The target was a PIN domain-containing protein from Verrucomicrobiota.

Target sequence: MRLLDSNVVIYATQPSNAWLRGDMLSQPFAISQATRVEVLGWHRITPEDLRDLETFLEAGILLSITDAIADRAMRLRQEKKMSLGDAFIAATALEFDCELVTRNTDDYKHIAGLRLLNPFDQMPAALS

Starting minibinder sequence: SENRRGFKAALKLLLEFGKTEEEAAKYLVRKLKQRMKLAARAYGIEVKGDPFDLSEEDLAKLPPKLRREYFRDKKDVAYYEKKAEKLKKQ

In silico complex, binder last:
């Protein structure tokens, strides 16, 4: 199962990235509750963006932040500097054995056992 | 309900991206089953088959809110499984 990071969710709702949105909809994807807060909780979010993001997220599976995920996120942040959001996303992917979909694989490559996919490595040549 | 509203939006999106009505119904069944399997794991339940066929012992491990969601989602899965089967025979 694929877990989408916050930036991939935002990219997937952009009109120019219909190819990404279609790829993410090939099977049910997952998101962390931390991602939902980051993408829907932006103080300058427009009503149009909110509607588009909510509609896209409805096709996915929302994963709650459990005590086990919080404990793992704490340990990840002790090992190397990470934002709170990135730590929760990585911890969620490890706890649920997800492949983390991110454009910024370098932010996560130090984490043992975490599978990473950059969907932009497979972008159709006509759109690159 | 909120489930019904969310399912309508997700169906519209899936159809917009080239899925048939049968494929969209199967997508929603898979989504609900995966969600329950993952939710049950947090309470020590490792589902190997149908996540909506839990024993009474395993159901008792779920908190009341998740147990209510289990029965609601089981009903929705049955609905979309029947819908997908009906569409396949057309």
């Amino acid at each position: 199962m694929r877990l989408l990071d916050s930036n991939v969710v935002i990219y997937a709702t952009q009109p120019s990235n219909a190819w990404l949105r279609g790829d993410m909809l090939s099977q049910p994807f997952a998101i962390s509750q931390a991602t939902r807060v980051e993408v829907l909780g932006w103080h300058r979010i427009t009503p149009e963006d909110l509607r588009d993001l909510e509609t896209f997220l409805e096709a996915g599976i929302l994963l709650s932040i459990t005590d086990a995920i919080a404990d793992r996120a704490m340990r990840l942040r002790q090992e190397k500097k990470m934002s709170l959001g990135d730590a929760f996303i990585a911890a969620t992917a490890l706890e649920f054995d997800c492949e983390l979909v991110t454009r910024n694989t370098d932010d996560y490559k130090h984490i043992a056992g975490l599978r990473l996919l950059n969907p932009f490595d497979q972008m159709p040549a006509a759109l690159s | 309900s909120e489930n019904r509203r969310g399912f309508k939006a997700a169906l519209k999106l899936l159809l917009e991206f080239g899925k048939t009505e049968e494929e969209a119904a199967k997508y929603l069944v898979r989504k609900l089953k995966q969600r329950m399997k993952l939710a049950a794991r947090a309470y020590g339940i490792e589902v190997k088959g149908d996540p909506f066929d839990l024993s009474e012992e395993d159901l008792a491990k779920l908190p009341p809110k998740l147990r209510r969601e289990y029965f609601r989602d089981k009903k929705d899965v049955a609905y979309y499984e029947k819908k997908a089967e009906k569409l396949k025979k057309q």

All structures and changes in binding described here were predicted by computation, and none was measured in the laboratory.

## Mutant 1: Arg35 and Leu38

The starting design, serving as the template, received histidine in place of Arg35 and valine in place of Leu38, both in helix 2. Arg35 had rested against target Ile61, and Leu38 against target Met1, Leu63 and Phe96. Bearing these substitutions, the binder was predicted to bind far less strongly, and the template was kept. The mutant could not be placed reliably on the target. The shorter side chains may have failed to cover this hydrophobic patch.

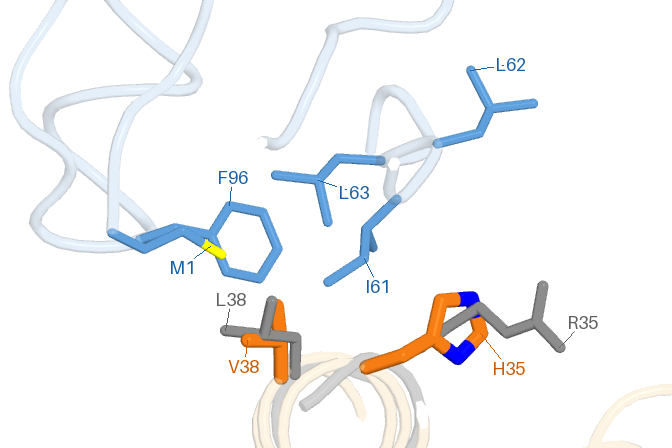
Val38 and His35 laid onto the template's pose near target Met1, Ile61, Leu63 and Phe96, with old side chains gray, new ones orange and target residues blue. The close-ups each come from a single predicted structure, whose polar contacts are dashed; the description keeps to bonds found in a majority of the models.

## Mutant 2: Arg30 and Ala42

Helix 2 received phenylalanine in place of Arg30 and histidine in place of Ala42. Arg30 had hydrogen-bonded to target Gln27 and touched target Pro28, while Ala42 had only grazed target Thr66. Predicted association was on par with the template, which was retained. Phe30 kept the proline contact without the hydrogen bond, and His42 hydrogen-bonded to target Thr66 and lay against target Phe96. Binder Leu38 lost target Met1. These gains and losses may have cancelled.

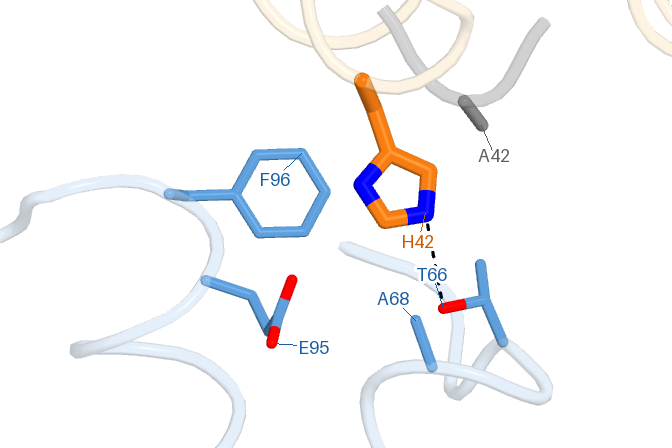
Histidine in place of Ala42, with target Thr66, Ala68, Glu95 and Phe96.

## Mutant 3: Gln34 and Arg35

This mutant had histidine in place of Gln34 and methionine in place of Arg35, helix 2 neighbors that both contacted target Ile61. Modeling suggested that the binder lost affinity, and neither mutation was kept. Both new residues still met Ile61, but binder Tyr27 no longer packed against target Ala59, nor binder Leu38 against target Met1. The cost may have come from a subtly altered seating of the helix.

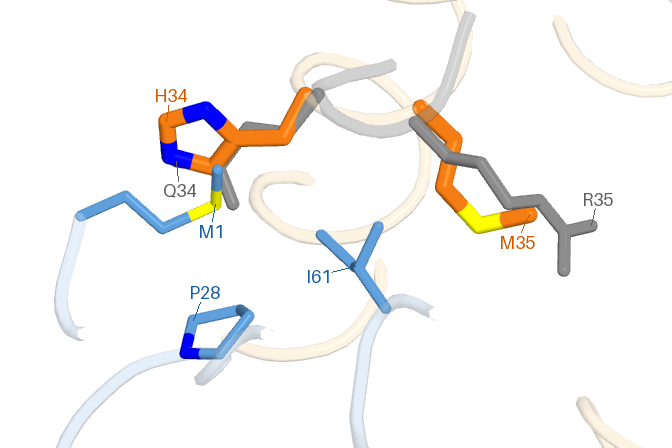
Histidine in place of Gln34 and methionine in place of Arg35, with target Met1, Pro28 and Ile61.

## Mutant 4: Gly6 and Phe17

Helix 1 received alanine in place of Gly6 and glutamine in place of Phe17. Gly6 had brushed target Glu58, whereas Phe17 had covered Ala18, Arg21, Gly22 and Leu25 on a target helix. As modeled, the pair appeared to impair binding and was dropped. The binder adopted another pose, with Ala6 just reaching target Met1 and Gln17 contacting target Leu63 and Ser64, hydrogen-bonding to the latter's backbone. Loss of the ring may have contributed, but its effect could not be separated from that of Ala6.

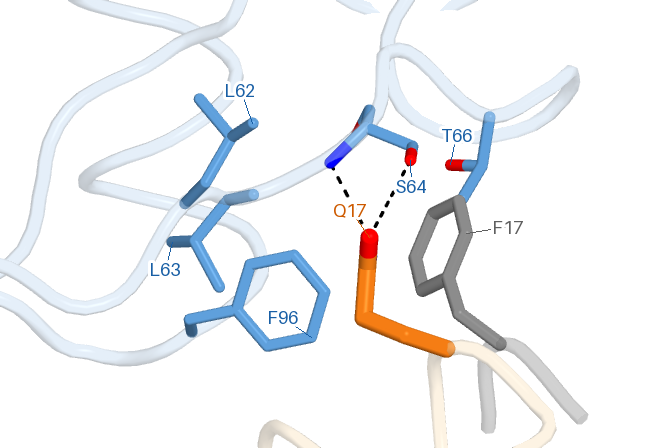
Glutamine in place of Phe17 near target Leu63 and Ser64, with the template laid onto the new pose.

## Mutant 5: Phe17 and Glu69

The mutations were aspartate in place of Phe17 and glutamine in place of Glu69. Phe17 had spanned the target helix from Ala18 to Leu25, and Glu69, in helix 4, had made no stable target contact. With these substitutions, the binder was predicted to bind more strongly, and it became the template. Asp17 touched only target Leu25, and Gln69 remained off the interface, so these contacts did not explain the gain.

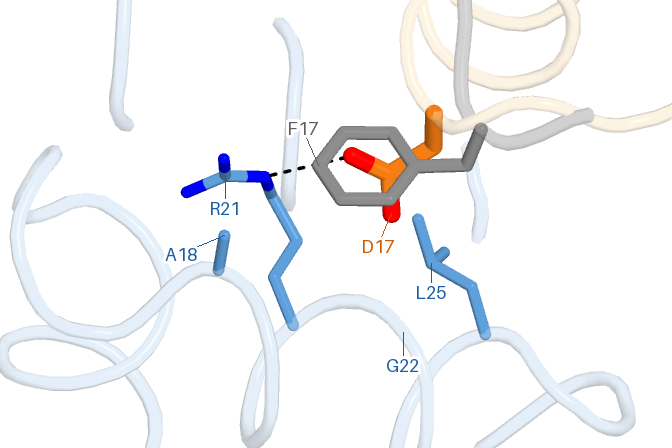
Aspartate in place of Phe17, with target Ala18, Arg21, Gly22 and Leu25.

## Mutant 6: Phe7 and Leu14

Helix 1 of the new template received methionine in place of Phe7 and isoleucine in place of Leu14. Phe7 had made marginal contact with target Glu58, and Leu14 had leaned on target Leu25. Computed association was disfavored relative to the template, and the mutant was set aside. Neither new residue held a stable contact, and binder Lys19 lost its hydrogen bond to the Leu25 backbone. Isoleucine branches closer to the main chain than leucine, which may have left it short of the target.

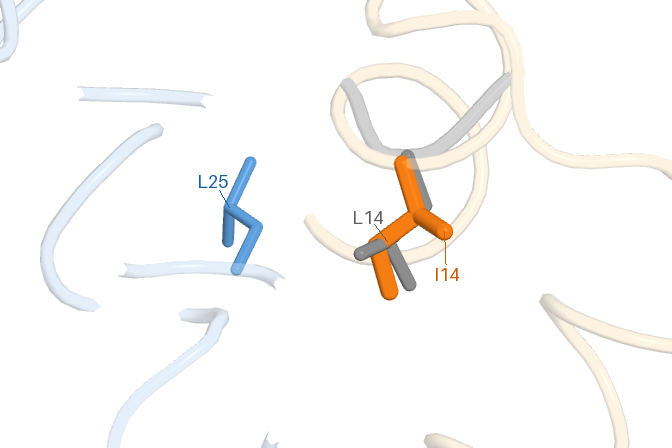
Isoleucine in place of Leu14, with target Leu25.

## Mutant 7: Tyr27 and Lys31

Helix 2 received isoleucine in place of Tyr27 and tryptophan in place of Lys31. Tyr27 had contacted target Leu25, Gln27, Pro28 and Ala59, and Lys31 target Pro28, Ala59 and Gly60. They had also hydrogen-bonded to the target backbone at Ala59 and Glu58, respectively. Modeling suggested a large loss of affinity, and the template stood. No dependable binding arrangement emerged. Isoleucine has no side-chain hydrogen-bond donor, and rigid tryptophan was probably a poor substitute for a slender lysine.

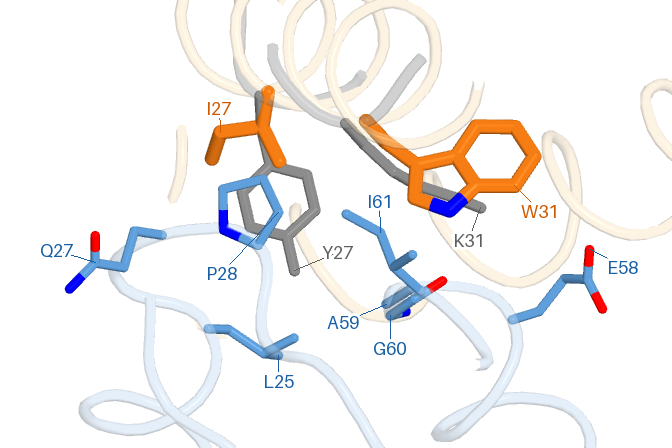
Trp31 and Ile27 laid onto the template's pose, near target Leu25, Pro28, Glu58 and Ala59.

## Mutant 8: Asp17 and Arg30

This mutant carried serine in place of Asp17 in helix 1 and glutamine in place of Arg30 in helix 2. Asp17 had touched target Leu25, and Arg30 had engaged target Gln27 and Pro28. In the model, the pair appeared to leave binding essentially unaffected, and it was not adopted. Ser17 only skimmed Leu25, and Gln30 kept the Pro28 contact without bonding to Gln27. As with phenylalanine at position 30, that hydrogen bond seemed dispensable.

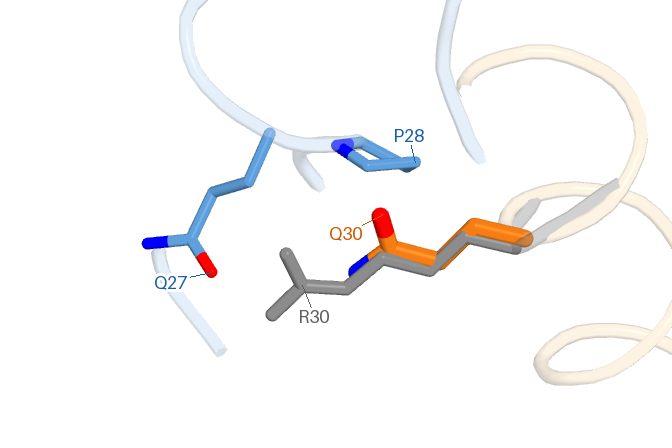
Glutamine in place of Arg30, with target Gln27 and Pro28.

## Mutant 9: Ala9 and Ala10

Helix 1 received tyrosine in place of Ala9 and lysine in place of Ala10. Ala9 had lightly touched target Thr55, and Ala10 had sat against target Glu58 and Ala59. Bearing both mutations, the binder was expected to bind less strongly, and neither was kept. The pose shifted: Tyr9 met target Met1 and hydrogen-bonded to the target backbone at Phe96 and Asp97, while Lys10 merely grazed target Met1 and Pro28. Binder Leu38 lost target Met1 and Phe96. The added bulk probably did not fit the original arrangement.

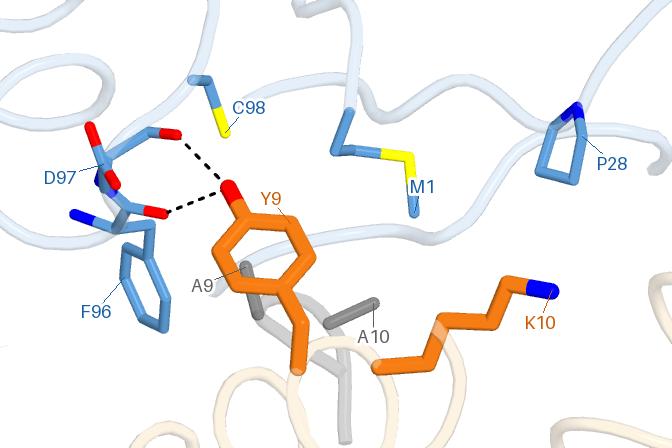
Tyr9 and Lys10 near target Met1, Pro28, Phe96 and Asp97, with the template laid onto the new pose.

## Mutant 10: Ala9 and Leu38

The mutations were glutamate in place of Ala9, at the edge of target Thr55, and asparagine in place of Leu38, which lay against target Met1 and Phe96. Predicted association was strongly disfavored relative to the template, which was retained. The binder docked differently, with Glu9 on target Phe96 and Asn38 touching target Leu25 and hydrogen-bonding to the backbone of target Thr55. A polar amide likely suited the hydrophobic patch poorly, and target Glu58 may have repelled the new glutamate.

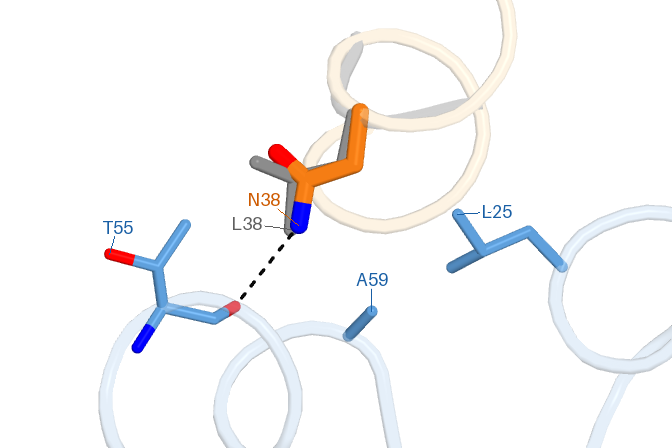
Asparagine in place of Leu38 near target Leu25, Thr55 and Ala59, with the template laid onto the new pose.

## Mutant 11: Ala10 and Leu13

Helix 1 received histidine in place of Ala10 and asparagine in place of Leu13. Ala10 had adjoined target Glu58 and Ala59, and Leu13 had nestled among target Leu25, Thr55 and Phe56. Modeling indicated that the binder lost much affinity, and the mutant was discarded. In a different pose, His10 contacted target Met1 and Ile61, while Asn13 met target Leu63 and Phe96 and hydrogen-bonded to the backbone of target Ser64. Crowding at position 10, loss of a hydrophobic anchor at 13, or both may have displaced the helix.

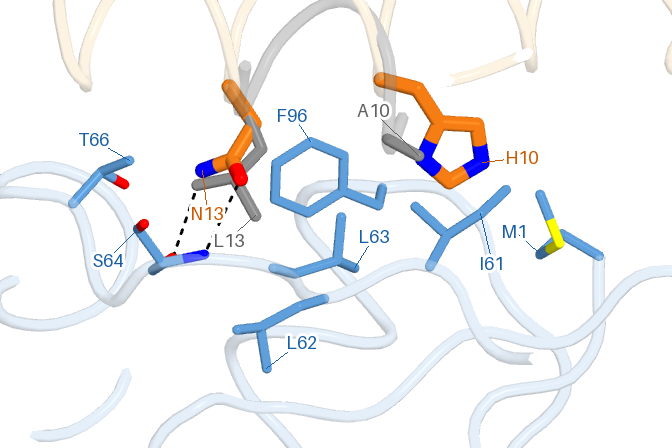
Asn13 and His10 near target Met1, Ile61, Leu63, Ser64 and Phe96, with the template laid onto the new pose.

## Mutant 12: Arg35 and Leu38

Helix 2 received serine in place of Arg35, which contacted target Ile61, and glycine in place of Leu38, which contacted target Met1 and Phe96. The modeled changes appeared to impair binding severely and were not carried forward. The binder's position on the target was uncertain. Both mutations removed nonpolar surface, and glycine may also have destabilized the helix.

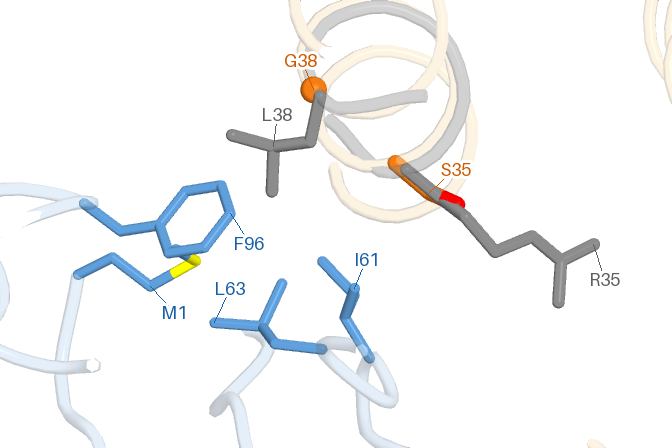
Gly38 and Ser35 laid onto the template's pose, near target Met1, Ile61, Leu63 and Phe96.

## Mutant 13: Ala9 and Leu14

This mutant had leucine in place of Ala9 and tyrosine in place of Leu14, in helix 1. Ala9 had scarcely reached target Thr55, and Leu14 had rested on target Leu25. So substituted, the binder was predicted to bind far less strongly, and the template was kept. Leu9 contacted target Thr55 and Glu58, Tyr14 hydrogen-bonded to the Leu25 backbone, and binder Gln34 gained target Met1. However, binder Ala10 lost Glu58, and binder Asp17 and Lys19 lost their interactions with Leu25. The larger residues may have made their contacts at their neighbors' expense.

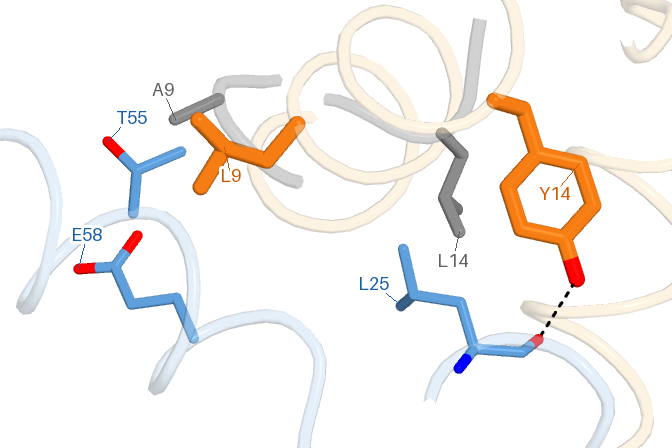
Leucine in place of Ala9 and tyrosine in place of Leu14, with target Leu25, Thr55 and Glu58.

## Mutant 14: Lys19 and Tyr27

The mutations were leucine in place of Lys19, a loop residue hydrogen-bonded to the backbone of target Leu25, and methionine in place of Tyr27, which engaged target Leu25, Gln27, Pro28 and Ala59. Computed association was heavily disfavored relative to the template, and both were dropped. Leu19 made no lasting contact, and Met27 kept only Leu25. Binder Arg30 gained a hydrogen bond to the backbone of target Ser26, and binder Gln34 reached target Met1 and Ile61, but binder Ala10, Asp17 and Lys31 lost packing. Methionine probably could not replace tyrosine's broad ring and hydroxyl, although the lysine's loss may also have mattered.

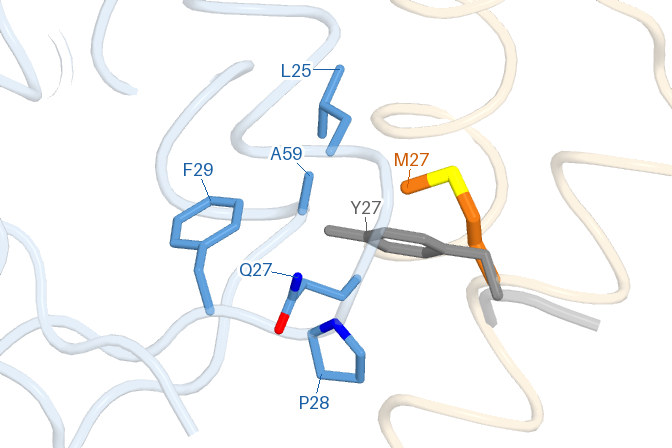
Methionine in place of Tyr27, with target Leu25, Gln27, Pro28 and Ala59.

## Mutant 15: Asp17 and Leu28

Phenylalanine was introduced both in place of Asp17 in helix 1 and in place of Leu28 in helix 2. Asp17 had touched target Leu25, and Leu28 had made no stable target contact. Modeling suggested a large gain in affinity, and this mutant became the template. The restored Phe17 again covered target Ala18, Arg21, Gly22 and Leu25, while Phe28 stayed off the interface. Binder Glu16 formed a salt bridge with target Arg21, binder Ala9 reached target Glu58, and binder Lys31 hydrogen-bonded to the backbone of target Gly60. Some contacts of binder Ala10, Lys19 and Tyr27 were lost. The ring plausibly suited the flat surface around Gly22. Because the starting design also had Phe17, however, Phe28 may have helped indirectly, perhaps through packing within the binder.

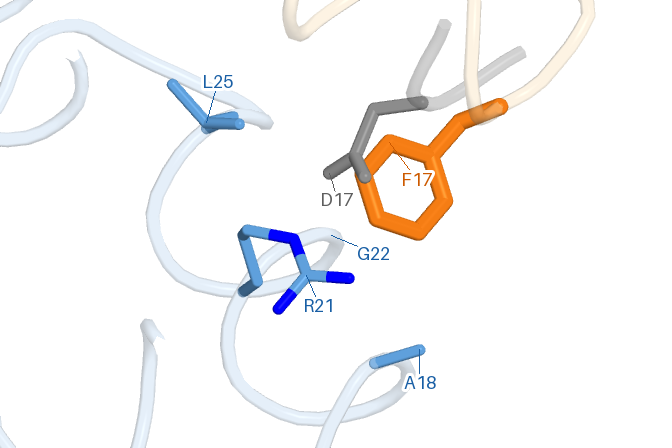
Phenylalanine in place of Asp17, with target Ala18, Arg21, Gly22 and Leu25.

## Mutant 16: Arg5 and Lys31

The new template received methionine in place of Arg5 and tyrosine in place of Lys31. Arg5, in helix 1, had formed a salt bridge with target Glu58. Lys31 had lain along target Pro28, Ala59, Gly60 and Ile61, hydrogen-bonding to the target backbone at Glu58 and Gly60. As modeled, the pair appeared to impair binding greatly and was not kept. Met5 touched Ala59, and Tyr31 retained most of the packing but neither hydrogen bond. Binder Ala9 lost target Thr55, and binder Glu16 lost its salt bridge. Nonpolar contact apparently could not compensate for the missing polar interactions.

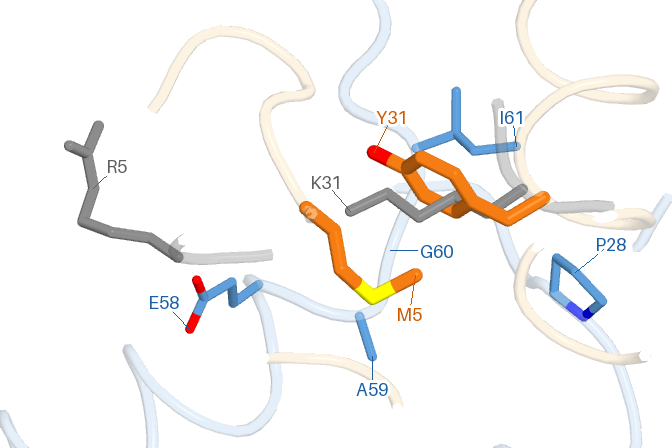
Tyrosine in place of Lys31 and methionine in place of Arg5, with target Pro28 and Glu58 through Ile61.

## Mutant 17: Leu13 and Leu38

This mutant carried isoleucine in place of Leu13 and alanine in place of Leu38. Leu13 had contacted target Leu25, Thr55 and Phe56, and Leu38 target Met1, Ile61, Leu63 and Phe96. With these substitutions, the binder was predicted to bind less strongly, and the template was retained. The pose changed, bringing Ile13 to target Leu63 and Phe96, and Ala38 to target Leu25 and Thr55, with a hydrogen bond from its backbone to target Arg21. Reshaping one hydrophobic anchor and shortening the other probably removed the preference for the original orientation.

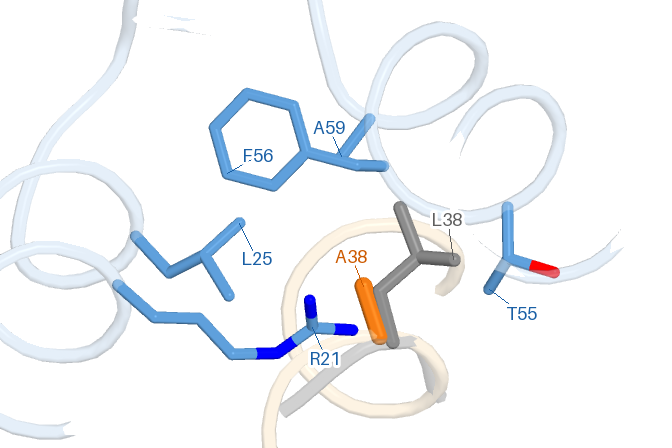
Alanine in place of Leu38 near target Arg21, Leu25 and Thr55, with the template laid onto the new pose.

## Final design and target preferences

Mutant 15 was the best design overall, with predicted binding far stronger than at the start and a confidently modeled interface. Because position 17 had reverted, it differed from the starting design only by phenylalanine in place of Leu28 and glutamine in place of Glu69. Neither steadily contacted the target, so their benefit was presumably indirect, and neither was tested alone.

Final sequence: SENRRGFKAALKLLLEFGKTEEEAAKYFVRKLKQRMKLAARAYGIEVKGDPFDLSEEDLAKLPPKLRRQYFRDKKDVAYYEKKAEKLKKQ

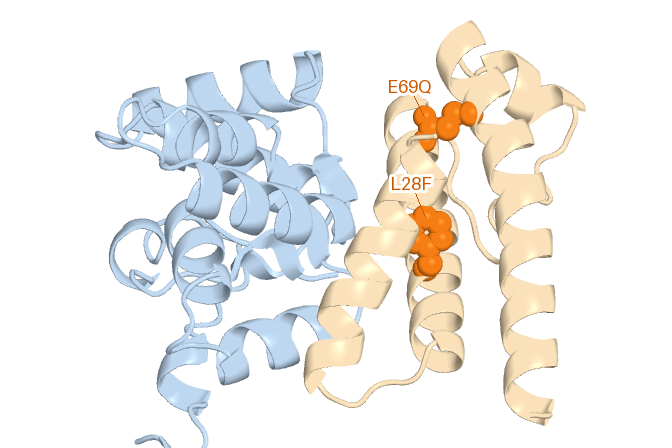
The final complex, with the target pale blue, the binder pale orange, and Phe28 and Gln69 as orange spheres.

The predictions favored hydrophobic anchors on both contacting helices: binder Leu13 against target Leu25, Thr55 and Phe56, and binder Leu38 against target Met1, Ile61, Leu63 and Phe96, with the long Arg35 alongside. They also favored side chains that both packed and hydrogen-bonded to the target backbone from Glu58 to Gly60, as binder Tyr27 and Lys31 did. In the best design, binder Arg5 and Glu16 supplied charges complementary to target Glu58 and Arg21. Binder Phe17 covered the target helix around Gly22, although smaller residues were sometimes tolerated there, and position 30 accepted varied side chains.

Since mutations were always paired, individual assignments remained inferences. With that limit, the predictions argued against small or polar residues at binder positions 13 and 38, bulk at position 10, replacement of Leu14, and loss of the hydrogen-bonding groups of Tyr27 and Lys31.